# A helical minibinder against the bacterial protein UPF0235

The site on the bacterial UPF0235 protein SAMN02745218_01748 poses a problem of mixed chemistry. Its strands and loops scatter nonpolar side chains among acids and bases, so a binder has to cover the greasy spots without stranding a charge or meeting like with like. All structures and outcomes here come from computation, so every statement about binding is a prediction and none is a measurement.

Target sequence: MVFLREEKEAVVFKVRVQPRAARNELAGLHEDALKIRLTAPPVEGEANEALRVFLARLLGVPRSQVEIAAGQKGRSKLIRVKGIAAGRILSLLETTTGARNNG

Starting binder, 65 residues: QSVSSLLFEFMLDIKEGRLPSEEEIRRRYDALMRQADTPEAREDVRFWYEEALEKLRKKQEEQQQ

In silico complex, binder last:
Amino acid sequence: MVFLREEKEAVVFKVRVQPRAARNELAGLHEDALKIRLTAPPVEGEANEALRVFLARLLGVPRSQVEIAAGQKGRSKLIRVKGIAAGRILSLLETTTGARNNG
Amino acid sequence: QSVSSLLFEFMLDIKEGRLPSEEEIRRRYDALMRQADTPEAREDVRFWYEEALEKLRKKQEEQQQ
């Protein structure tokens, strides 16, 4: 069950970052947060920029519409994306969940 | 409830500007640190704590202007 909150023309959701991964990817859920693997090291500026770029590409929005609303440091982050609805996030989870089938 | 789950709830308070008193922030910090059992979890709690205090301080400055 993913955390999603709609605001005026934006959606807010939770992300849990796994740094130093082999590739950038959405890896399903960690509890109610999107689990996102990033190749970037866990250095605040680099990891946050890599996350914003990855999410912008994944969601089809400009990078400027992706904001880290809380959790600038650390692996647990609240993300706010302008110009999409909660359904966009849900659709991504349906298509990427269990990319690796197993449990 | 896991440390990670609790931290997300408290981070939502930061985003919404629903900041508790400094004393309550410290109580949450102490409780989360007692529950955290890995260096990574403790680091997450410290980052939240720093951000919460910073935002509280900024909110107080805005009210004085």
């Amino acid at each position: 069950m993913v955390f999603l909150r709609e605001e005026k023309e934006a959606v807010v959701f939770k992300v849990r970052v796994q740094p130093r991964a082999a590739r950038n990817e959405l890896a399903g859920l960690h509890e109610d947060a999107l689990k996102i693997r990033l190749t970037a090291p866990p250095v605040e500026g680099e990891a946050n920029e890599a996350l914003r770029v990855f999410l912008a590409r994944l969601l089809g929005v400009p990078r400027s519409q992706v904001e880290i609303a809380a959790g600038q440091k650390g692996r647990s982050k609240l993300i706010r994306v302008k110009g999409i609805a909660a359904g966009r996030i849900l659709s991504l989870l349906e298509t990427t969940t269990g990319a690796r089938n197993n449990g | 409830q896991s440390v990670s789950s609790l931290l997300f709830e408290f981070m939502l308070d930061i985003k919404e500007g629903r900041l508790p008193s400094e004393e309550e922030i410290r109580r949450r910090y102490d409780a989360l640190m007692r529950q955290a059992d890995t260096p990574e979890a403790r680091e997450d709690v410290r980052f939240w704590y720093e951000e919460a205090l910073e935002k509280l301080r900024k909110k107080q400055e805005e009210q004085q202007q």

The binder meets the site mainly with helices 1 and 3. Each round mutates the working design, the best so far, and is judged against it. Mutations are always in the binder, and target residues are marked as such.

## Round 1: F8K+A41L

F8K+A41L is predicted to be harmful. In helix 1, F8 rests against target K14, A33, S76 and K77, while A41 in helix 3 only grazes target R75. The variant cannot be placed reliably. Trading an aromatic ring for a positive charge between lysines is a plausible cause, though A41L may contribute.

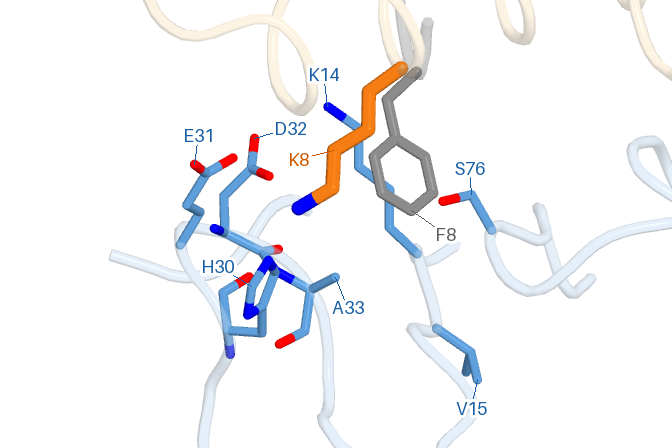
F8K (old side chain gray, new orange) on the earlier pose, with target residues including K14, A33 and S76 in blue. Only one of the repeated predictions is pictured each time, with dashes for its possible hydrogen bonds; the text goes by what most predictions agree on, which may be fewer bonds.

## Round 2: F8M+E51Y

The prediction for F8M+E51Y is harmful, again with no dependable binding geometry. Methionine keeps position 8 nonpolar but lacks the flat ring. Tyrosine replaces the helix 3 carboxylate that hydrogen-bonds to the backbone of target G71. Either loss could matter.

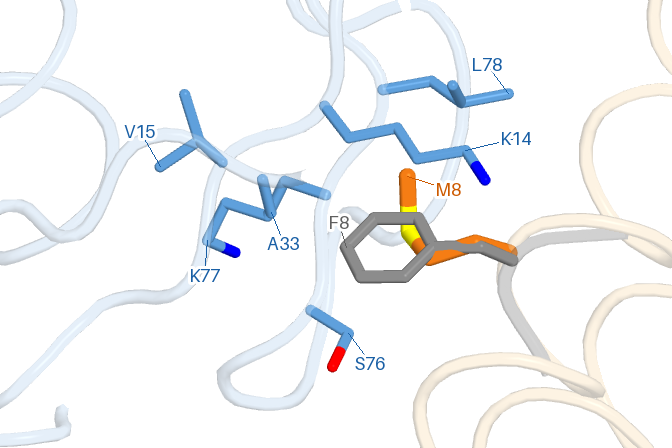
F8M on the earlier pose, near target K14, S76, K77 and L78.

## Round 3: L12V

On its own, L12V is predicted to be harmful. L12 in helix 1 lies against target L78, and with valine the model settles on no clear pose. The shorter side chain may cover that leucine less well, and its β-branch is less suited to a helix.

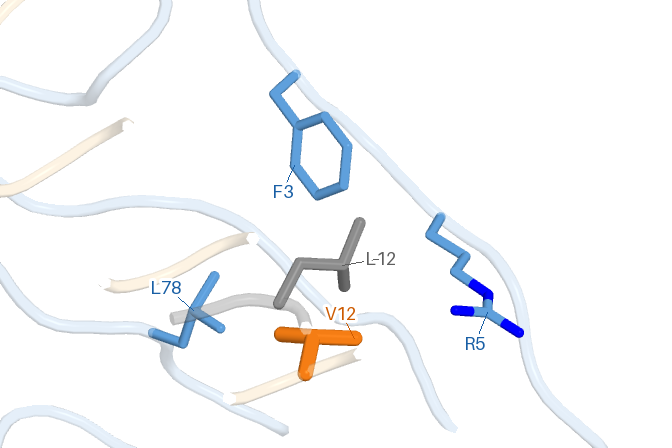
L12V on the earlier pose, near target F3, R5 and L78.

## Round 4: K15A+F47D

K15A+F47D is predicted to be helpful and enters the working design. In helix 1, K15 formed a salt bridge with target E7 and lay across target V12, A69 and L78; alanine keeps only A69. In helix 3, D47 touches target K73 and G74 as the phenylalanine did, now offering an acid to a basic loop. Binder I14 also reaches target A70. A closer fit or better charge matching could explain the gain.

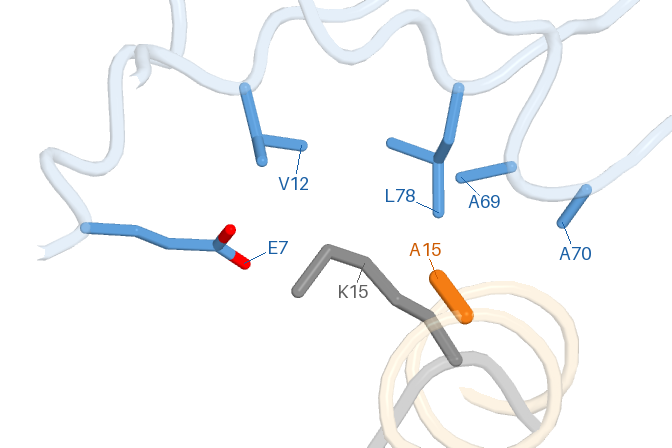
K15A with target E7, V12, A69, A70 and L78.

## Round 5: S4N+L12V

S4N+L12V is predicted to be harmless but brings no gain, so it is not kept. S4 in helix 1 only brushed target E31, whereas the longer asparagine hydrogen-bonds to it. V12 still touches target L78. The new bond may offset a cost of valine, or this background may simply tolerate it.

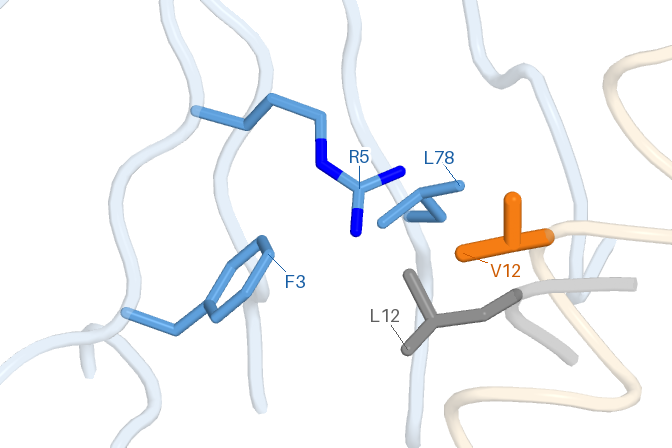
L12V with target F3, R5 and L78.

## Round 6: A15E+K55L

A15E+K55L is predicted to be very harmful, and no trustworthy pose emerges. Glutamate puts a larger, charged group where A15 meets target A69, in a largely nonpolar spot. Leucine removes the helix 3 amine that hovered near target A69 and Q72. Their effects cannot be separated.

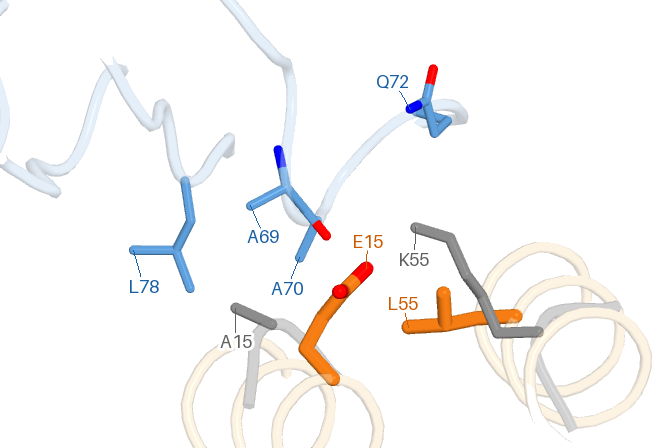
A15E+K55L on the earlier pose, near target A69, A70, Q72 and L78.

## Round 7: D47Q+K55I

The model rates D47Q+K55I as harmful and leaves its placement uncertain. D47 lay against target K73 and G74, and K55 made only glancing contact with target A69 and Q72. Glutamine gives up the negative charge beside the target lysine, while isoleucine cannot hydrogen-bond through its side chain; either might weaken the hold on this loop.

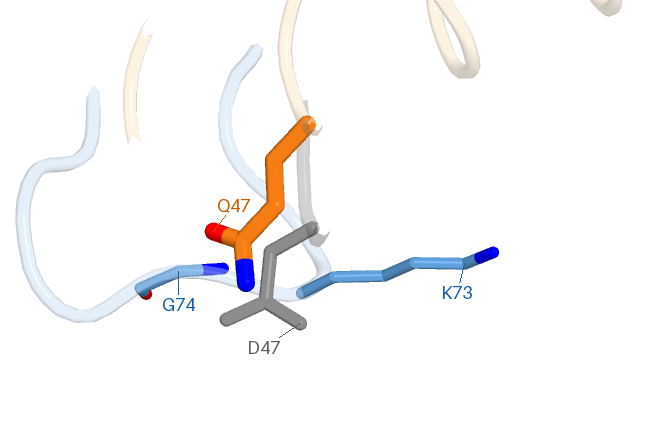
D47Q with target K73 and G74.

## Round 8: F8Q+E54R

F8Q+E54R comes out as very harmful in the prediction, without a well-defined complex. Glutamine replaces the ring that lay on target K14 and S76. In helix 3, E54 formed a salt bridge with target K73, so arginine would probably turn an attraction into a repulsion.

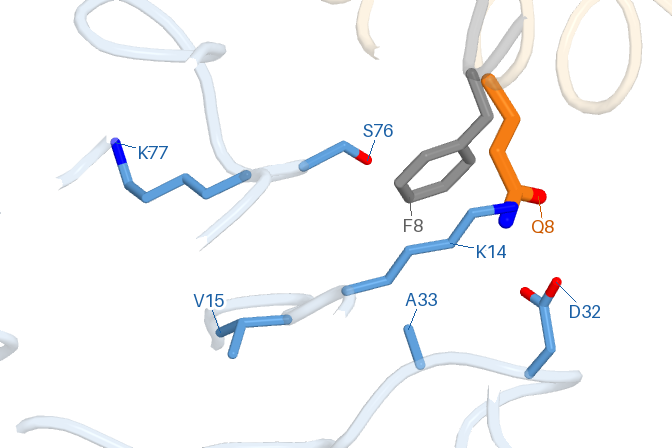
F8Q on the earlier pose, near target K14, A33, S76 and K77.

## Round 9: A15L+E16Q

A15L+E16Q is predicted to be harmful. Leucine exchanges alanine's close contact with target A69 for faint ones with target A69, L78 and R80. Its neighbor at 16 goes from skimming target R5 to skimming target E7.

The binder shifts. Its S4, S5 and E9 pick up target K14, D32 and F3, respectively, but M11 leaves target K77, I14 leaves target A70, and D44 loses its salt bridge to target R16. Extra bulk at 15 may be displacing the helix.

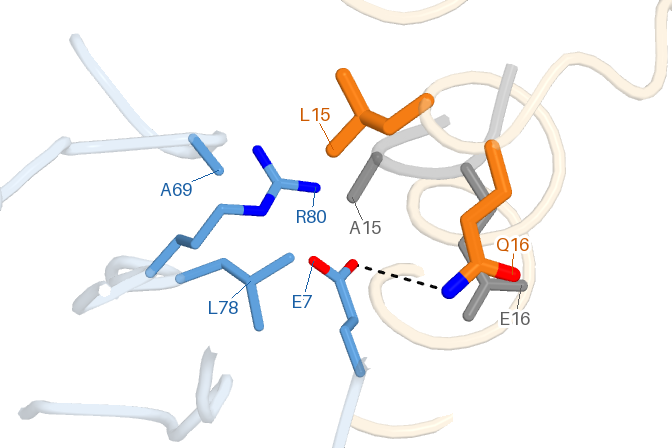
A15L+E16Q, with the old binder laid onto the new pose, near target E7, A69, L78 and R80.

## Round 10: E16Q+E43R

The predicted effect of E16Q+E43R is harmful. Position 16 again trades a faint contact with target R5 for one with target E7, and position 43 in helix 3 has no lasting partner before or after. Farther along, binder E51 loses target Q72, and E54 loses its salt bridge to target K73. Both mutations make the binder less negative, which may suit this lysine- and arginine-rich face poorly.

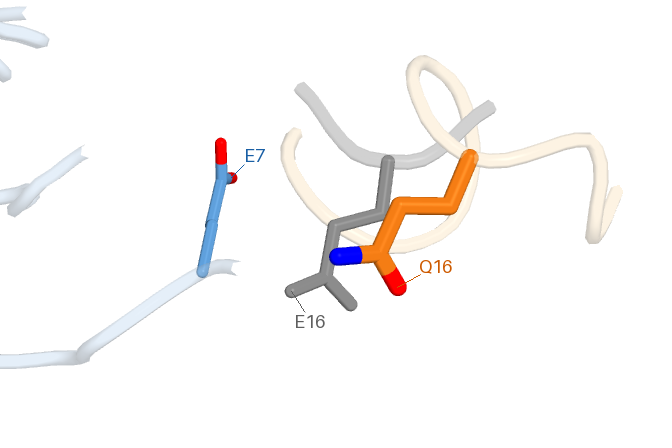
E16Q, with the old binder laid onto the new pose, near target E7.

## Round 11: S4N+K55R

S4N+K55R is predicted to be helpful, and both mutations are carried forward. N4 hydrogen-bonds to target E31 and S76, where serine hardly reached E31. R55 turns lysine's loose approach into a hydrogen bond with the backbone of target A69. Longer polar side chains seem to secure opposite ends of the site, though their shares are unknown.

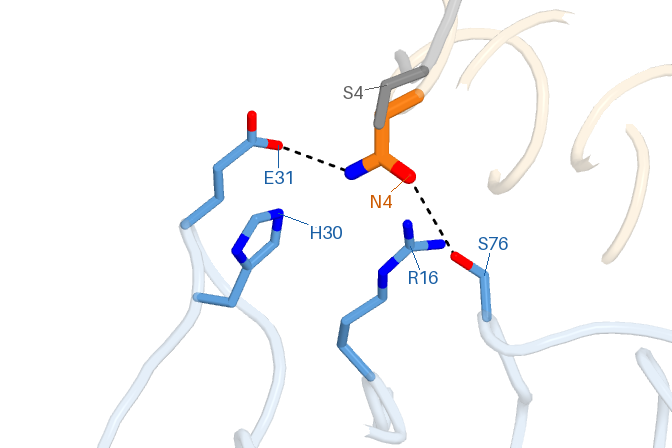
S4N with target R16, H30, E31 and S76.

## Round 12: E9D

The single mutation E9D is predicted to be helpful and joins the working design. Neither acid at this helix 1 position holds a persistent target contact. Binder E51 gains a hydrogen bond to the backbone of target K73, but the contacts do not explain how shortening residue 9 brings this about.

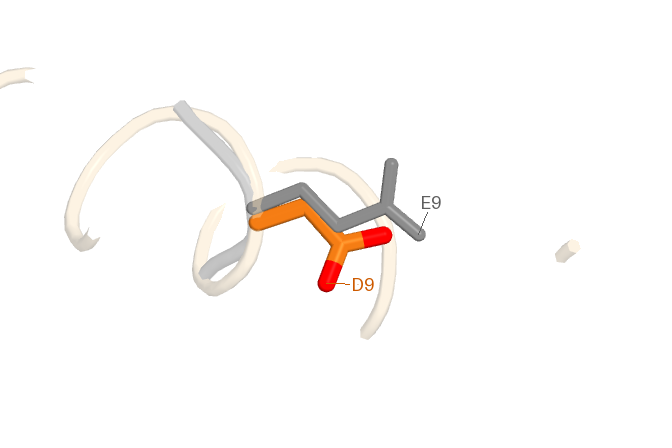
E9D, with no target residue close enough to be drawn.

## Round 13: F8H+R55E

For F8H+R55E, the prediction is very harmful. F8 lay against target K14, A33 and S76, whereas the smaller, more polar histidine touches target F3 instead. Glutamate cannot donate the hydrogen bond that R55 made to the backbone of target A69, and it finds no other partner. Binder E50 also slips off target K73.

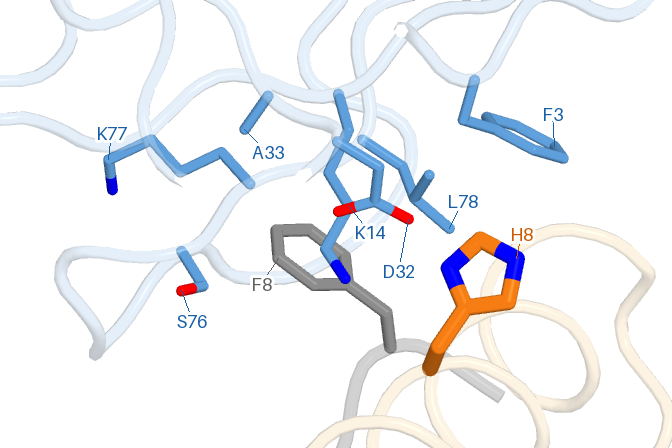
F8H with target F3, K14, A33, S76 and L78.

## Round 14: L12V+V45I

L12V+V45I is predicted to be very harmful. L12 now spans target F3 and L78, and valine reaches only L78. Position 45 in helix 3 stays off the target, yet binder E50 and E51 lose their close contact with target K73 and Q72, respectively. Valine's short reach may matter, as may isoleucine's added bulk within the binder.

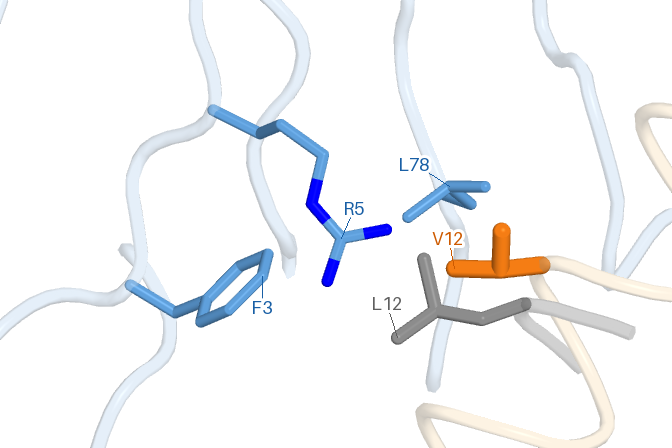
L12V with target F3, R5 and L78.

## Round 15: F8K+E50W

Modeling marks F8K+E50W as very harmful and yields no reliable pose. Lysine again replaces the ring lying on target K14, A33 and S76. In helix 3, bulky tryptophan replaces the acid that rested on target K73. Both changes plausibly worsen the charge match with target lysines.

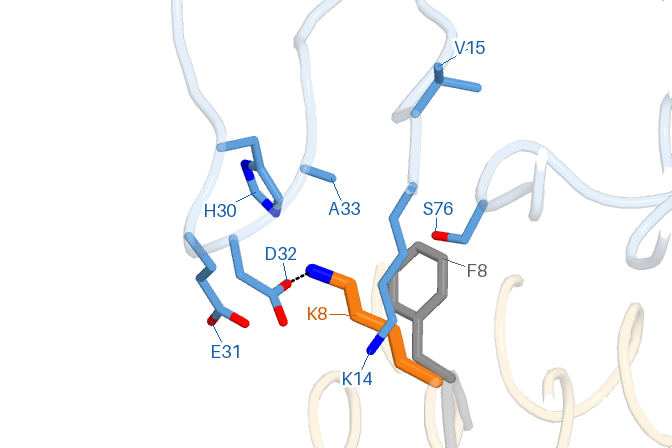
F8K with target K14, E31, A33 and S76.

## Round 16: F8M+E51Y

Repeated on the current working design, F8M+E51Y is predicted to be very harmful, and its placement is again unresolved. Besides the ring at 8, it removes a carboxylate that now hydrogen-bonds to the backbone of target G71, Q72 and K73. Tyrosine is unlikely to reproduce that grip on the loop.

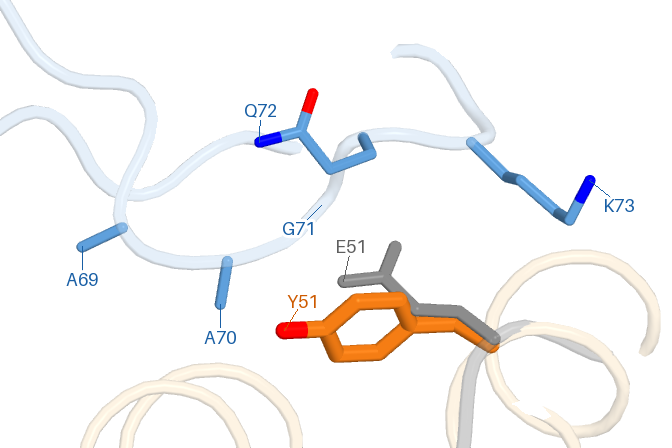
E51Y on the earlier pose, near target A70, G71, Q72 and K73.

## Round 17: A41K+W48A

A41K+W48A is predicted to be helpful and becomes part of the working design. K41 forms a salt bridge with target E31, where alanine had no regular contact. Position 48, also in helix 3, has no stable target partner as tryptophan or alanine.

The pose shifts, bringing binder N4 onto target D32, and S5 and F8 onto target F3. In exchange, F8 leaves target S76, I14 leaves target A70, and E16 loses a salt bridge with target R5. The new charge pair may drive the gain, or removing tryptophan may let the helices resettle.

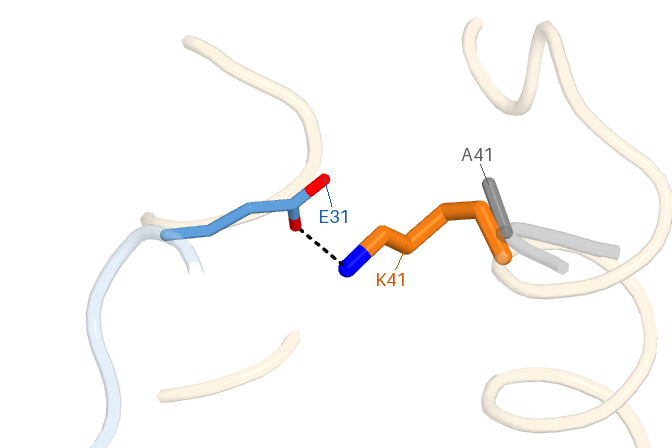
A41K, with the old binder laid onto the new pose, near target E31.

## Round 18: E40L+K41E

E40L+K41E is predicted to be very harmful. E40 in helix 3, although close to the like-charged target E31, made a salt bridge with target R16 and a hydrogen bond with target H30. Leucine only grazes target R16 and R75. Reversing the charge at 41 removes the bridge to target E31.

Binder N4, S5 and F8 also lose target D32, F3 and R5, respectively. A new bond from binder E51 to the backbone of target Q72 apparently cannot compensate.

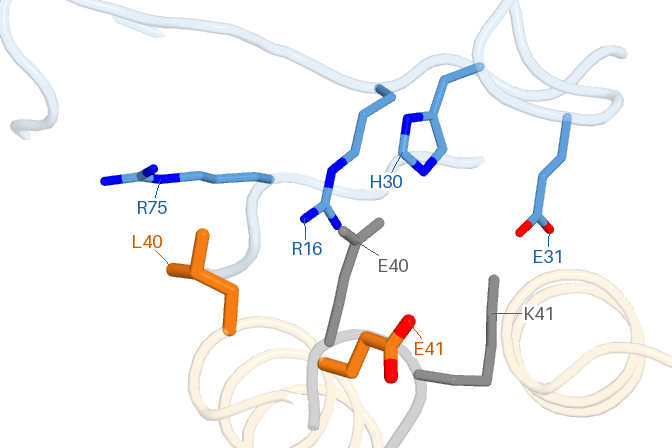
E40L+K41E with target R16, H30, E31 and R75.

## Round 19: L12V+E16N

The prediction for L12V+E16N is harmless, with no real change, and the working design stands. Valine keeps target L78 but loses leucine's contact with target R5. Asparagine swaps a salt bridge to target R80 for a hydrogen bond and removes a like-charge approach to target E7, so gains and losses may cancel.

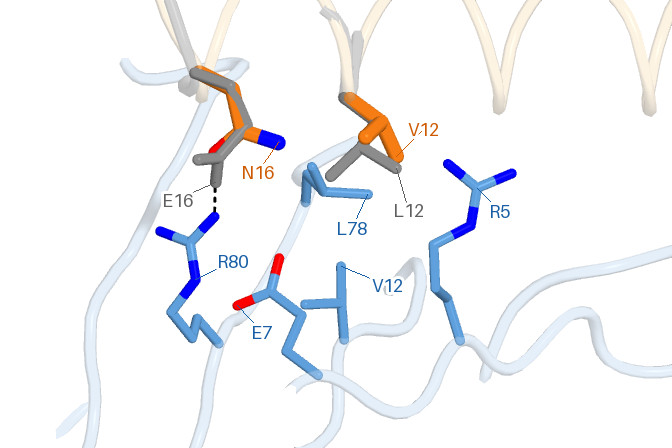
L12V+E16N with target R5, E7, V12, L78 and R80.

## What this target wants

The best design comes from round 17 and carries S4N+E9D+K15A+A41K+F47D+W48A+K55R. It is predicted to bind far better than the start, with a confidently modeled interface.

Final binder: QSVNSLLFDFMLDIAEGRLPSEEEIRRRYDALMRQADTPEKREDVRDAYEEALERLRKKQEEQQQ

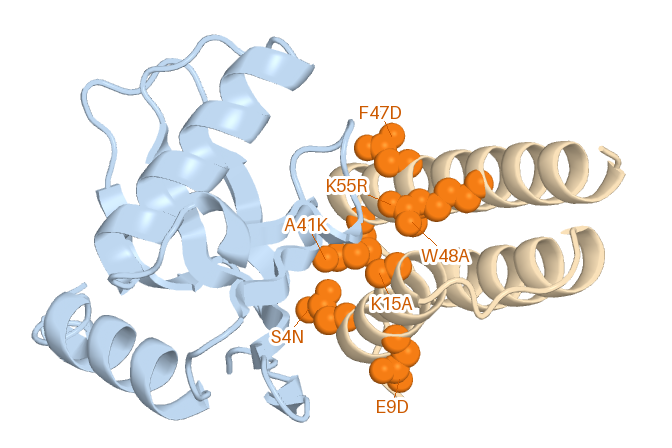
The final complex, with the target pale blue, the binder pale orange and side chains that differ from the start as orange spheres.

In helix 1, the predictions favor a nonpolar center. Binder F8 lies on target F3, R5, F13, K14 and L78, with M11 and L12 also covering target L78. Every variant lacking F8 fares worse, although each carries a second mutation. Leucine is the safer choice at 12, where valine ranges from harmless to very harmful depending on context. Position 15 appears to suit a small residue against target A69.

Around that center, they favor matched polar groups: binder N4 for target E31, D9 for target R5, and E16 for target R80. Helix 3 offers E40 and D44 to target R16, K41 to target E31, E51 to the backbone of target G71, and R55 to the backbone of target A69. D47 and A48 arrive in helpful pairs, but their own contributions are unresolved.

Since most mutations come in pairs, the cautions are inferences. The predictions argue against replacing the ring at 8, enlarging residue 15, stripping acids from the side of helix 3 that faces target R16 and K73, reversing the charge at 41, or putting a nonpolar or acidic side chain at 55.